# Side-chain edits in a nanobody against a MerR family regulator

The starting design was a 122-residue nanobody (VHH) that settled into no reliable position on its target, a MerR family transcriptional regulator from Lactobacillales. All structures and binding changes described here were computed by a predictive model, and none was measured.

Target sequence, possibly a single domain: MIIDIALLKKMSVSIGEAANITGVPIRKLRYWEDKHIIQSVDEGLNKTRKFDYYEIKKIILIKELLDEGYTLEKAAEKVAIRIKNLQEAFDKMEQSQKEEPSSD

Starting nanobody: QVQLVESGGGSVQPGESLRLSCQASGRDLIILNTAWYRQAPGKQRELVARIGLFDRTTYGDSAWGRFTISRDNTRNTVYLQMTSLNVEDTAVYYCNGIIYIIGRGPGPEDYWGRGTQVTVSS

Predicted starting complex, target first:
Amino acid sequence: MIIDIALLKKMSVSIGEAANITGVPIRKLRYWEDKHIIQSVDEGLNKTRKFDYYEIKKIILIKELLDEGYTLEKAAEKVAIRIKNLQEAFDKMEQSQKEEPSSD
Amino acid sequence: QVQLVESGGGSVQPGESLRLSCQASGRDLIILNTAWYRQAPGKQRELVARIGLFDRTTYGDSAWGRFTISRDNTRNTVYLQMTSLNVEDTAVYYCNGIIYIIGRGPGPEDYWGRGTQVTVSS
């Protein structure tokens, strides 16, 4: 079976599935969500609280930083900065695709 | 200090369009997630649209394929383009942001604008 990265990015999982995937206990995930360090998304006609691909990557990175000895607060800061940098790179790439030849 | 300021609300007739704007202001902001919610009298606040990392969007049932959320990161502004408005869209529309301020406090916080009224009536 070949995992389509584009499809994976569209998928979301429950908090229990997120705990299984990441190895972070559900109670810690609930705490991190309460602190807005991670965020669930609502999907479709029935508001179902799920975590998307990017939230799973955030959880993994936070866990790695905590394992390295950072506090949760410092880990969350490092993740937020990394996300900002990734978003900026994405915006530049998307902007290049939208800008057609014109009077530059 | 962080402010979310909504604009673009007003009174329109059924079938017309409005574009709402939400601008975030403040220093050293990292905006992780921005959403539009609405609350009609006597009803619970409900998600209208959300835009997250890499412009991933999620739409609530109320949007019914009529609303589009978009982002202008150069201005820290998020838009909600509303088309084919009907009387059931009458509500106060709130901008919500999950925002981290670098160097301040323990993590990202939930910020809300004051809301902008949208009224659809004939």

Residues were numbered sequentially along each chain, without an antibody numbering scheme. Each step edited the parent sequence, meaning the best design up to that point.

## Hydrophobic residues of the binder's loops

In step 1, the L29F+F54T variant was predicted to bind more weakly than the parent sequence. It enlarged a CDR1 side chain and replaced a CDR2 ring with a small polar group. Neither design had a dependable placement, so contacts could not explain the difference.

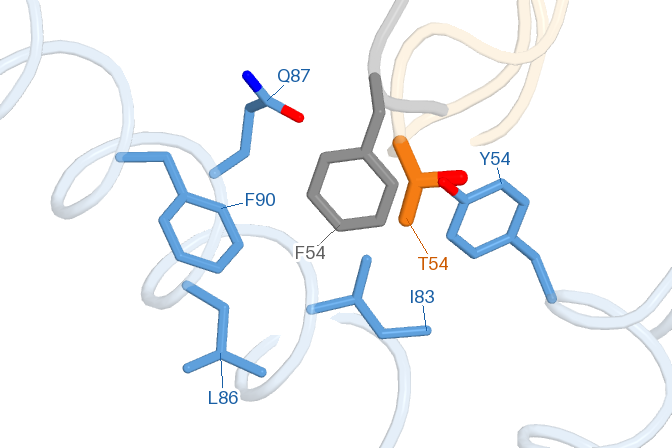
F54T is shown with target Tyr54, Ile83, Leu86, Gln87 and Phe90, with the old side chain gray, the new one orange and target residues blue. Only one of the repeated predictions is pictured each time, with dashes for its possible hydrogen bonds; some don't hold up in repeat predictions, and the text doesn't count them.

Introducing I98Y+I102P in step 2 weakened predicted binding. CDR3 gained a bulky ring and a backbone-restricting proline, but its position on the target remained uncertain.

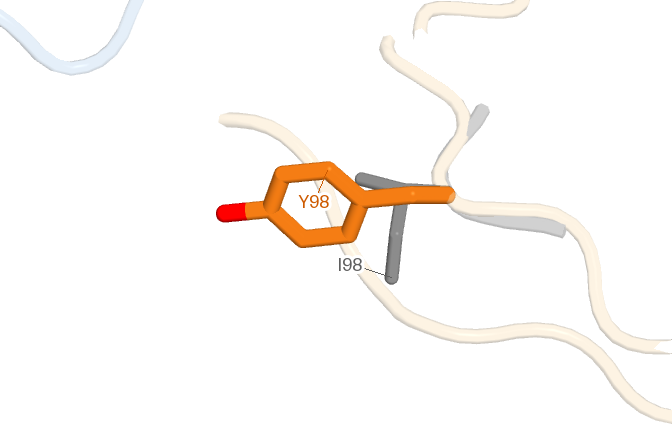
I98Y is shown with the old binder laid onto the new pose and no target residue close enough to draw.

With I30R+F54M in step 3, expected affinity was lower. A charge replaced a hydrophobic side chain in CDR1, and a flexible chain replaced the CDR2 ring. No reliable contacts emerged to implicate either edit.

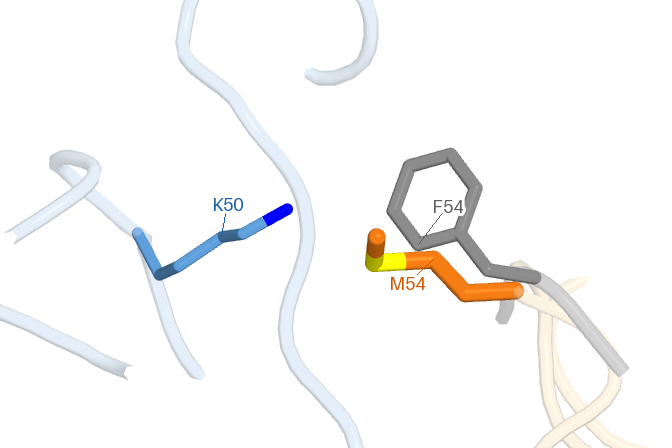
F54M is shown with target Lys50, the old binder laid onto the new pose.

## The middle of CDR3, with CDR1 and CDR2

When G103S was placed in CDR3 in step 4, predicted affinity held about steady. The glycine had no assignable contacts, whereas Ser103 formed a backbone hydrogen bond to target Glu77. That bond brought no clear benefit, and the edit was not kept.

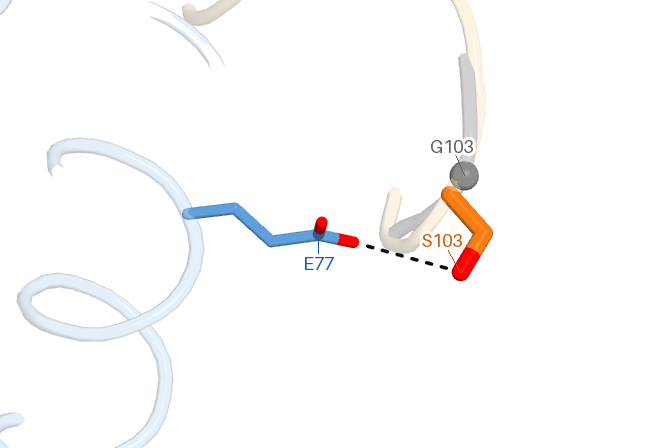
G103S is shown with target Glu77.

Step 5 tested I30K+P106S, which looked like a downgrade in silico. It put a positive charge in CDR1 and removed a backbone restraint from CDR3, and the binder still lacked a settled position.

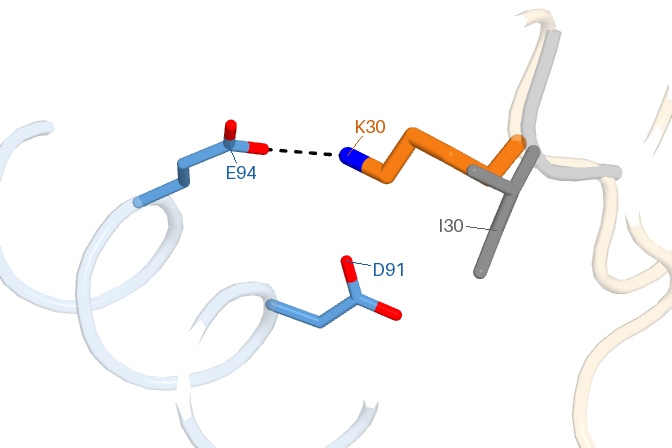
I30K is shown with target Asp91 and Glu94, the old binder laid onto the new pose.

The R56S+I102P variant of step 6 was modelled as a weaker binder than the parent sequence. It removed a long cationic side chain from CDR2 and repeated the CDR3 proline, again without yielding interpretable contacts.

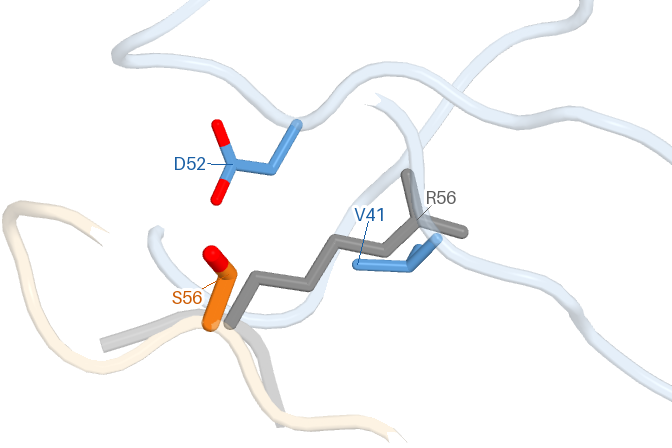
R56S is shown with target Val41 and Asp52, the old binder laid onto the new pose.

## CDR2 and the CDR3 residues 98 to 102

Introducing R50Y+F54T into CDR2 in step 7 weakened computed binding, and the placement stayed uncertain. Every variant lacking the binder's Phe54 had fared worse, which suggested a use for the ring, although each also carried a second edit.

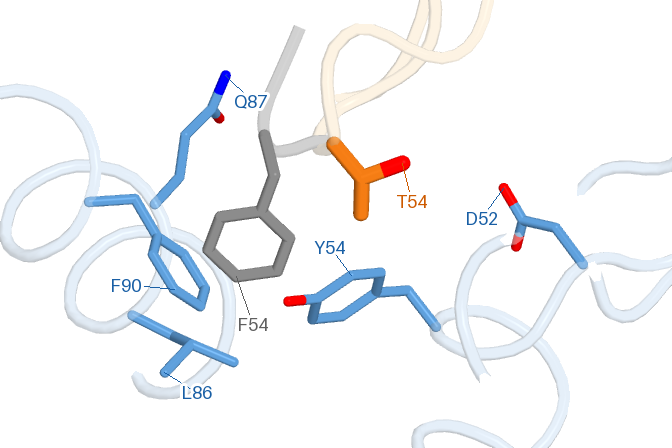
F54T is shown with target Asp52, Tyr54, Leu86, Gln87 and Phe90.

With I98A+Y100R in step 8, predicted affinity was lower. CDR3 lost hydrophobic bulk and gained a charge, but the structure was too uncertain to reveal a cause.

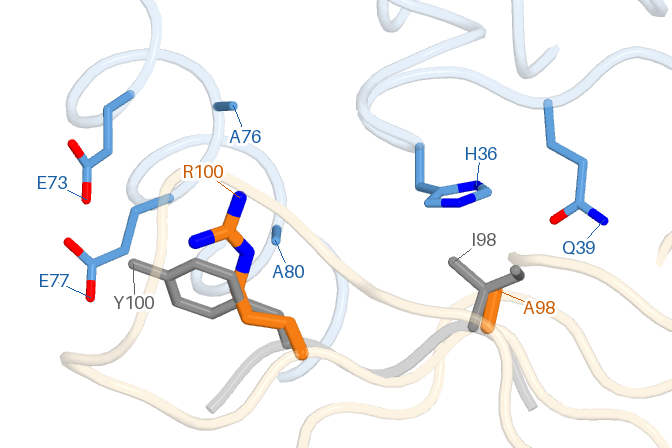
Y100R and I98A are shown with target His36, Gln39, Glu73, Ala76, Glu77 and Ala80.

When R56S was made alone in step 9, expected affinity held roughly level, still without a defined binding position, and the edit was not kept. This suggested that the loss in step 6 came from I102P or from the combination.

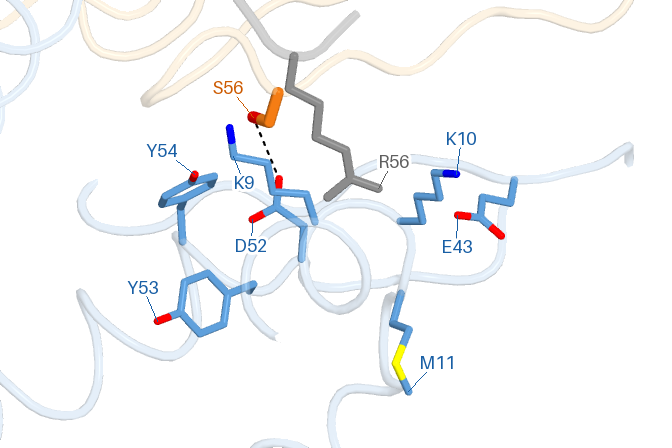
R56S is shown with target Lys9, Lys10, Met11, Glu43, Asp52, Tyr53 and Tyr54.

Step 10 tested L53F+D55A, which the model judged a downgrade. Adding a ring and removing an acid made CDR2 more hydrophobic, but produced no trustworthy interface.

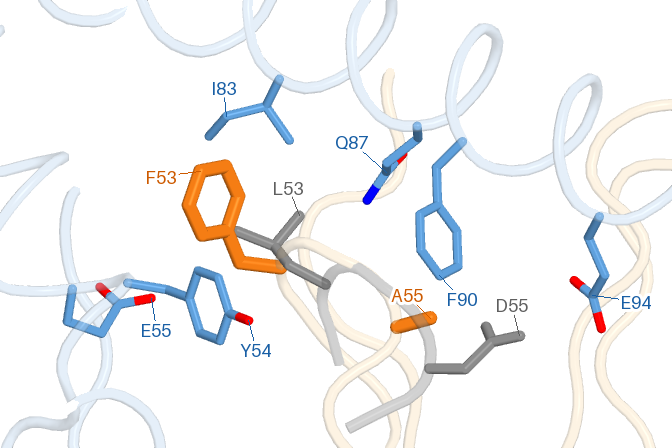
L53F and D55A are shown with target Tyr54, Glu55, Ile83, Gln87, Phe90 and Glu94.

The T58W+I102L variant of step 11 was predicted to bind more tightly than the parent sequence. The complex now had a defined arrangement, with Trp58 of CDR2 resting on target Val41 and Leu102 of CDR3 on target Ile81. A broad indole and a differently branched aliphatic chain may each have covered exposed nonpolar surface, though their contributions were not separated. This variant became the parent sequence.

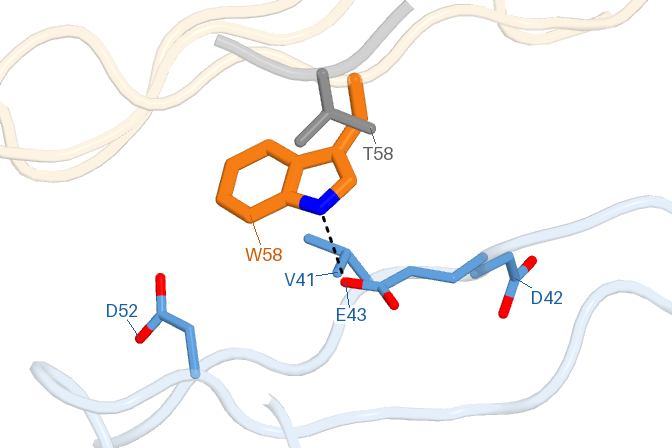
T58W is shown with target Val41, Asp42, Glu43 and Asp52.

## Loop residues facing target His36, Asp52 and Glu73

Introducing I98N in step 12 sharply weakened predicted binding. The binder's Ile98 had packed against target His36 and Gln39, and with asparagine the complex lost its defined arrangement. A polar amide may have been a poor substitute for nonpolar bulk at the base of CDR3.

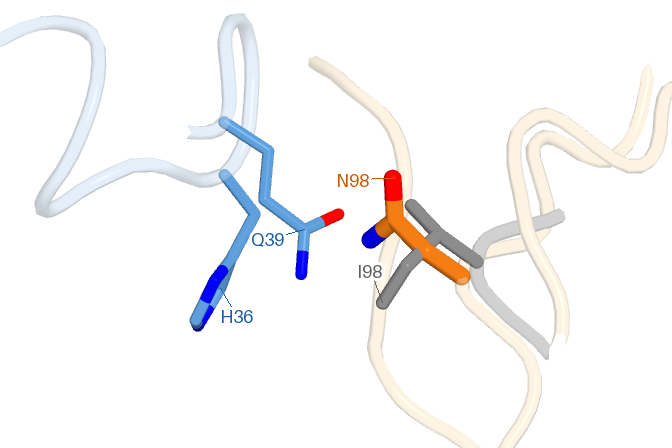
I98N is shown with target His36 and Gln39.

With L29Y+R56Y in step 13, expected affinity was lower and the placement became unreliable. The binder's Leu29 had only grazed target Lys84. Its Arg56, however, had hydrogen-bonded to the backbone of target Lys9 and Lys10 and packed against Lys10 and Asp52. Tyrosine lacks arginine's charge and multiple hydrogen-bond donors, making R56Y the likelier cause, although it was not tested alone.

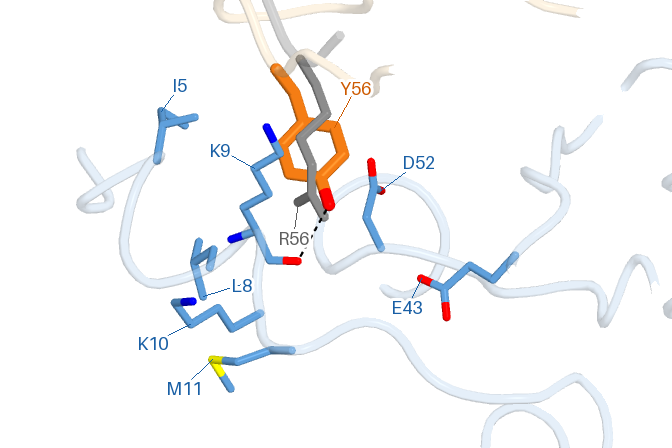
R56Y is shown with target Ile5, Leu8, Lys9, Lys10, Met11, Glu43 and Asp52.

When I98P was placed in the binder in step 14, predicted affinity rose greatly. Pro98 only brushed target His36 and Gln39, where isoleucine had packed, so direct contact did not explain the gain. Elsewhere, the binder's Leu32 came to rest on target Ala80 and Lys84, and its Asn33 hydrogen-bonded to Gln39. Its Asp55 no longer lay close to the like-charged target Glu94, while its Asn73 lost contact with target Asp91.

Proline, nonpolar and rigid where asparagine was neither, may have shaped the base of CDR3 so that CDR1 seated better. The edit was carried forward.

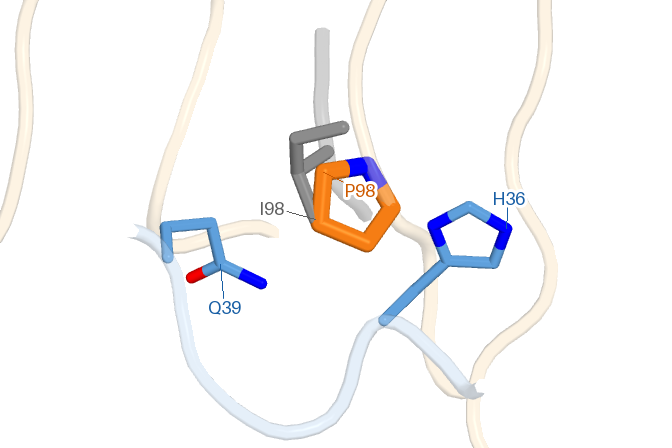
I98P is shown with target His36 and Gln39.

Step 15 tested D28R+P106N, which looked like an upgrade in silico. Position 28 in CDR1 made no lasting target contact with either residue, and position 106 in CDR3 only skimmed target Glu73 before and after. The contacts thus left the gain unexplained, though a change in overall charge or loop flexibility was possible. Both edits joined the parent sequence.

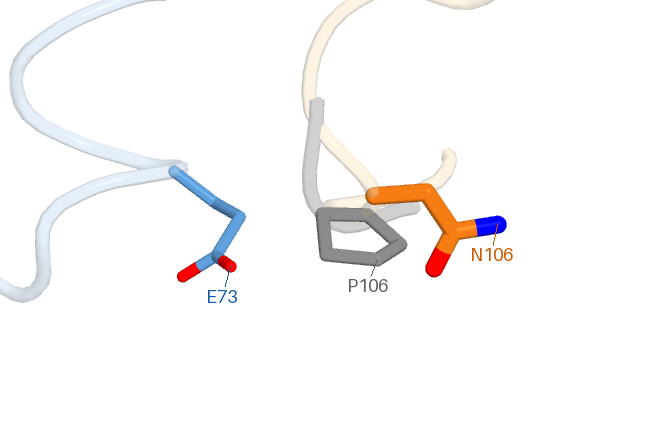
P106N is shown with target Glu73.

## Binder residues facing target Ala80 and His36

The I30G+D110S variant of step 16 was predicted to bind far more weakly than the parent sequence. Ile30 of CDR1 had packed against target Ala80, Ile81 and Lys84, and Asp110 of CDR3 against target His36. The variant had no reliable placement. Glycine removed a hydrophobic side chain and probably loosened CDR1, but D110S may also have contributed.

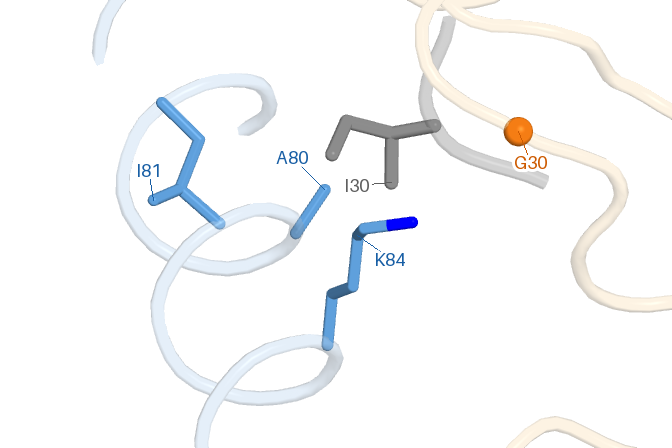
I30G is shown with target Ala80, Ile81 and Lys84, the variant laid onto the earlier design's pose.

Introducing I30V in step 17 left predicted binding about the same. The shorter valine kept contact with target Ala80 and Lys84 but no longer reached Ile81. The binder's Arg56 also lost its packing and backbone hydrogen bond with target Lys10. A branched nonpolar side chain at position 30 therefore appeared sufficient without those contacts. The edit was not kept.

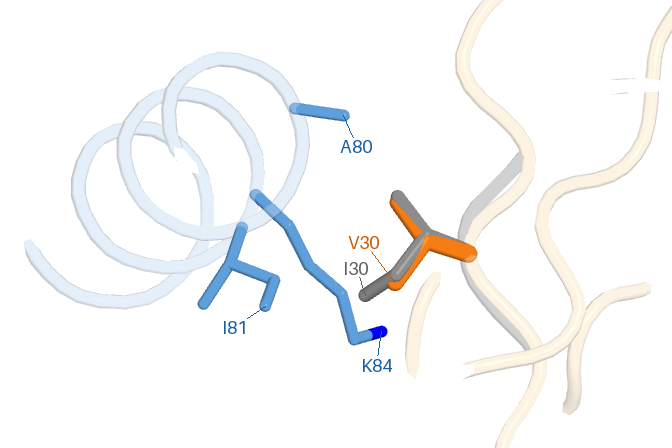
I30V is shown with target Ala80, Ile81 and Lys84.

## The final interface

The best design, from step 15, carried D28R+T58W+I98P+I102L+P106N. It had a well-defined modelled interface and was predicted to bind far better than the starting design.

Final nanobody: QVQLVESGGGSVQPGESLRLSCQASGRRLIILNTAWYRQAPGKQRELVARIGLFDRTWYGDSAWGRFTISRDNTRNTVYLQMTSLNVEDTAVYYCNGPIYILGRGNGPEDYWGRGTQVTVSS

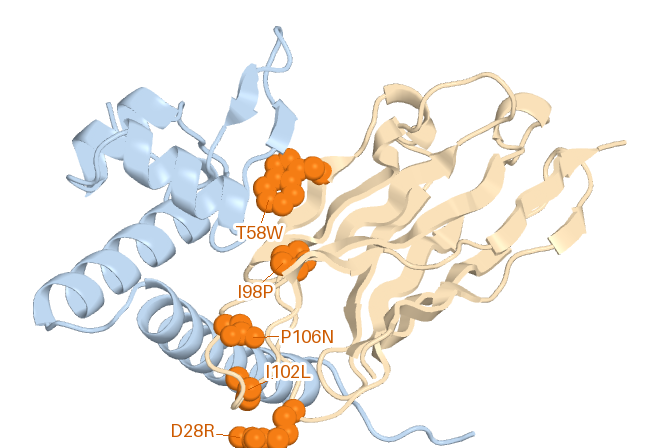
The whole final complex is shown with the target pale blue, the binder pale orange and side chains that differ from the start as orange spheres.

The predictions favored nonpolar side chains along the target's helical surface from Ala76 to Gln87. The binder's Ile30 and Leu32 covered Ala80 and Lys84, its Tyr100 lay across Ala76, Glu77 and Ala80, and its Leu102 met Glu77 and Ile81. The binder's Leu53 and Phe54 both packed on target Tyr54, reaching Ile83 and Leu86 respectively, and Phe54 made a backbone hydrogen bond to Gln87.

Around target Val41 and Asp52, the model favored a large aromatic residue beside complementary charges. The binder's Trp58 packed on both and hydrogen-bonded to Glu43. Its Arg56 formed a salt bridge with Asp52 and hydrogen bonds to the Lys9 and Lys10 backbone, while framework Asp61 paired with target Lys47. Near target His36, Ile37 and Gln39, the binder's Asn33, Pro108 and Asp110 supplied packing, and proline at 98 was preferred despite its light contact. The binder's Asp55 remained near target Asp91, a possible source of repulsion.

The clearest substitution to avoid was asparagine at binder position 98. On the weaker evidence of paired edits, the predictions also disfavored glycine or a positive charge at 30, loss of the ring at 54 or 100, tyrosine at 56 and proline at 102.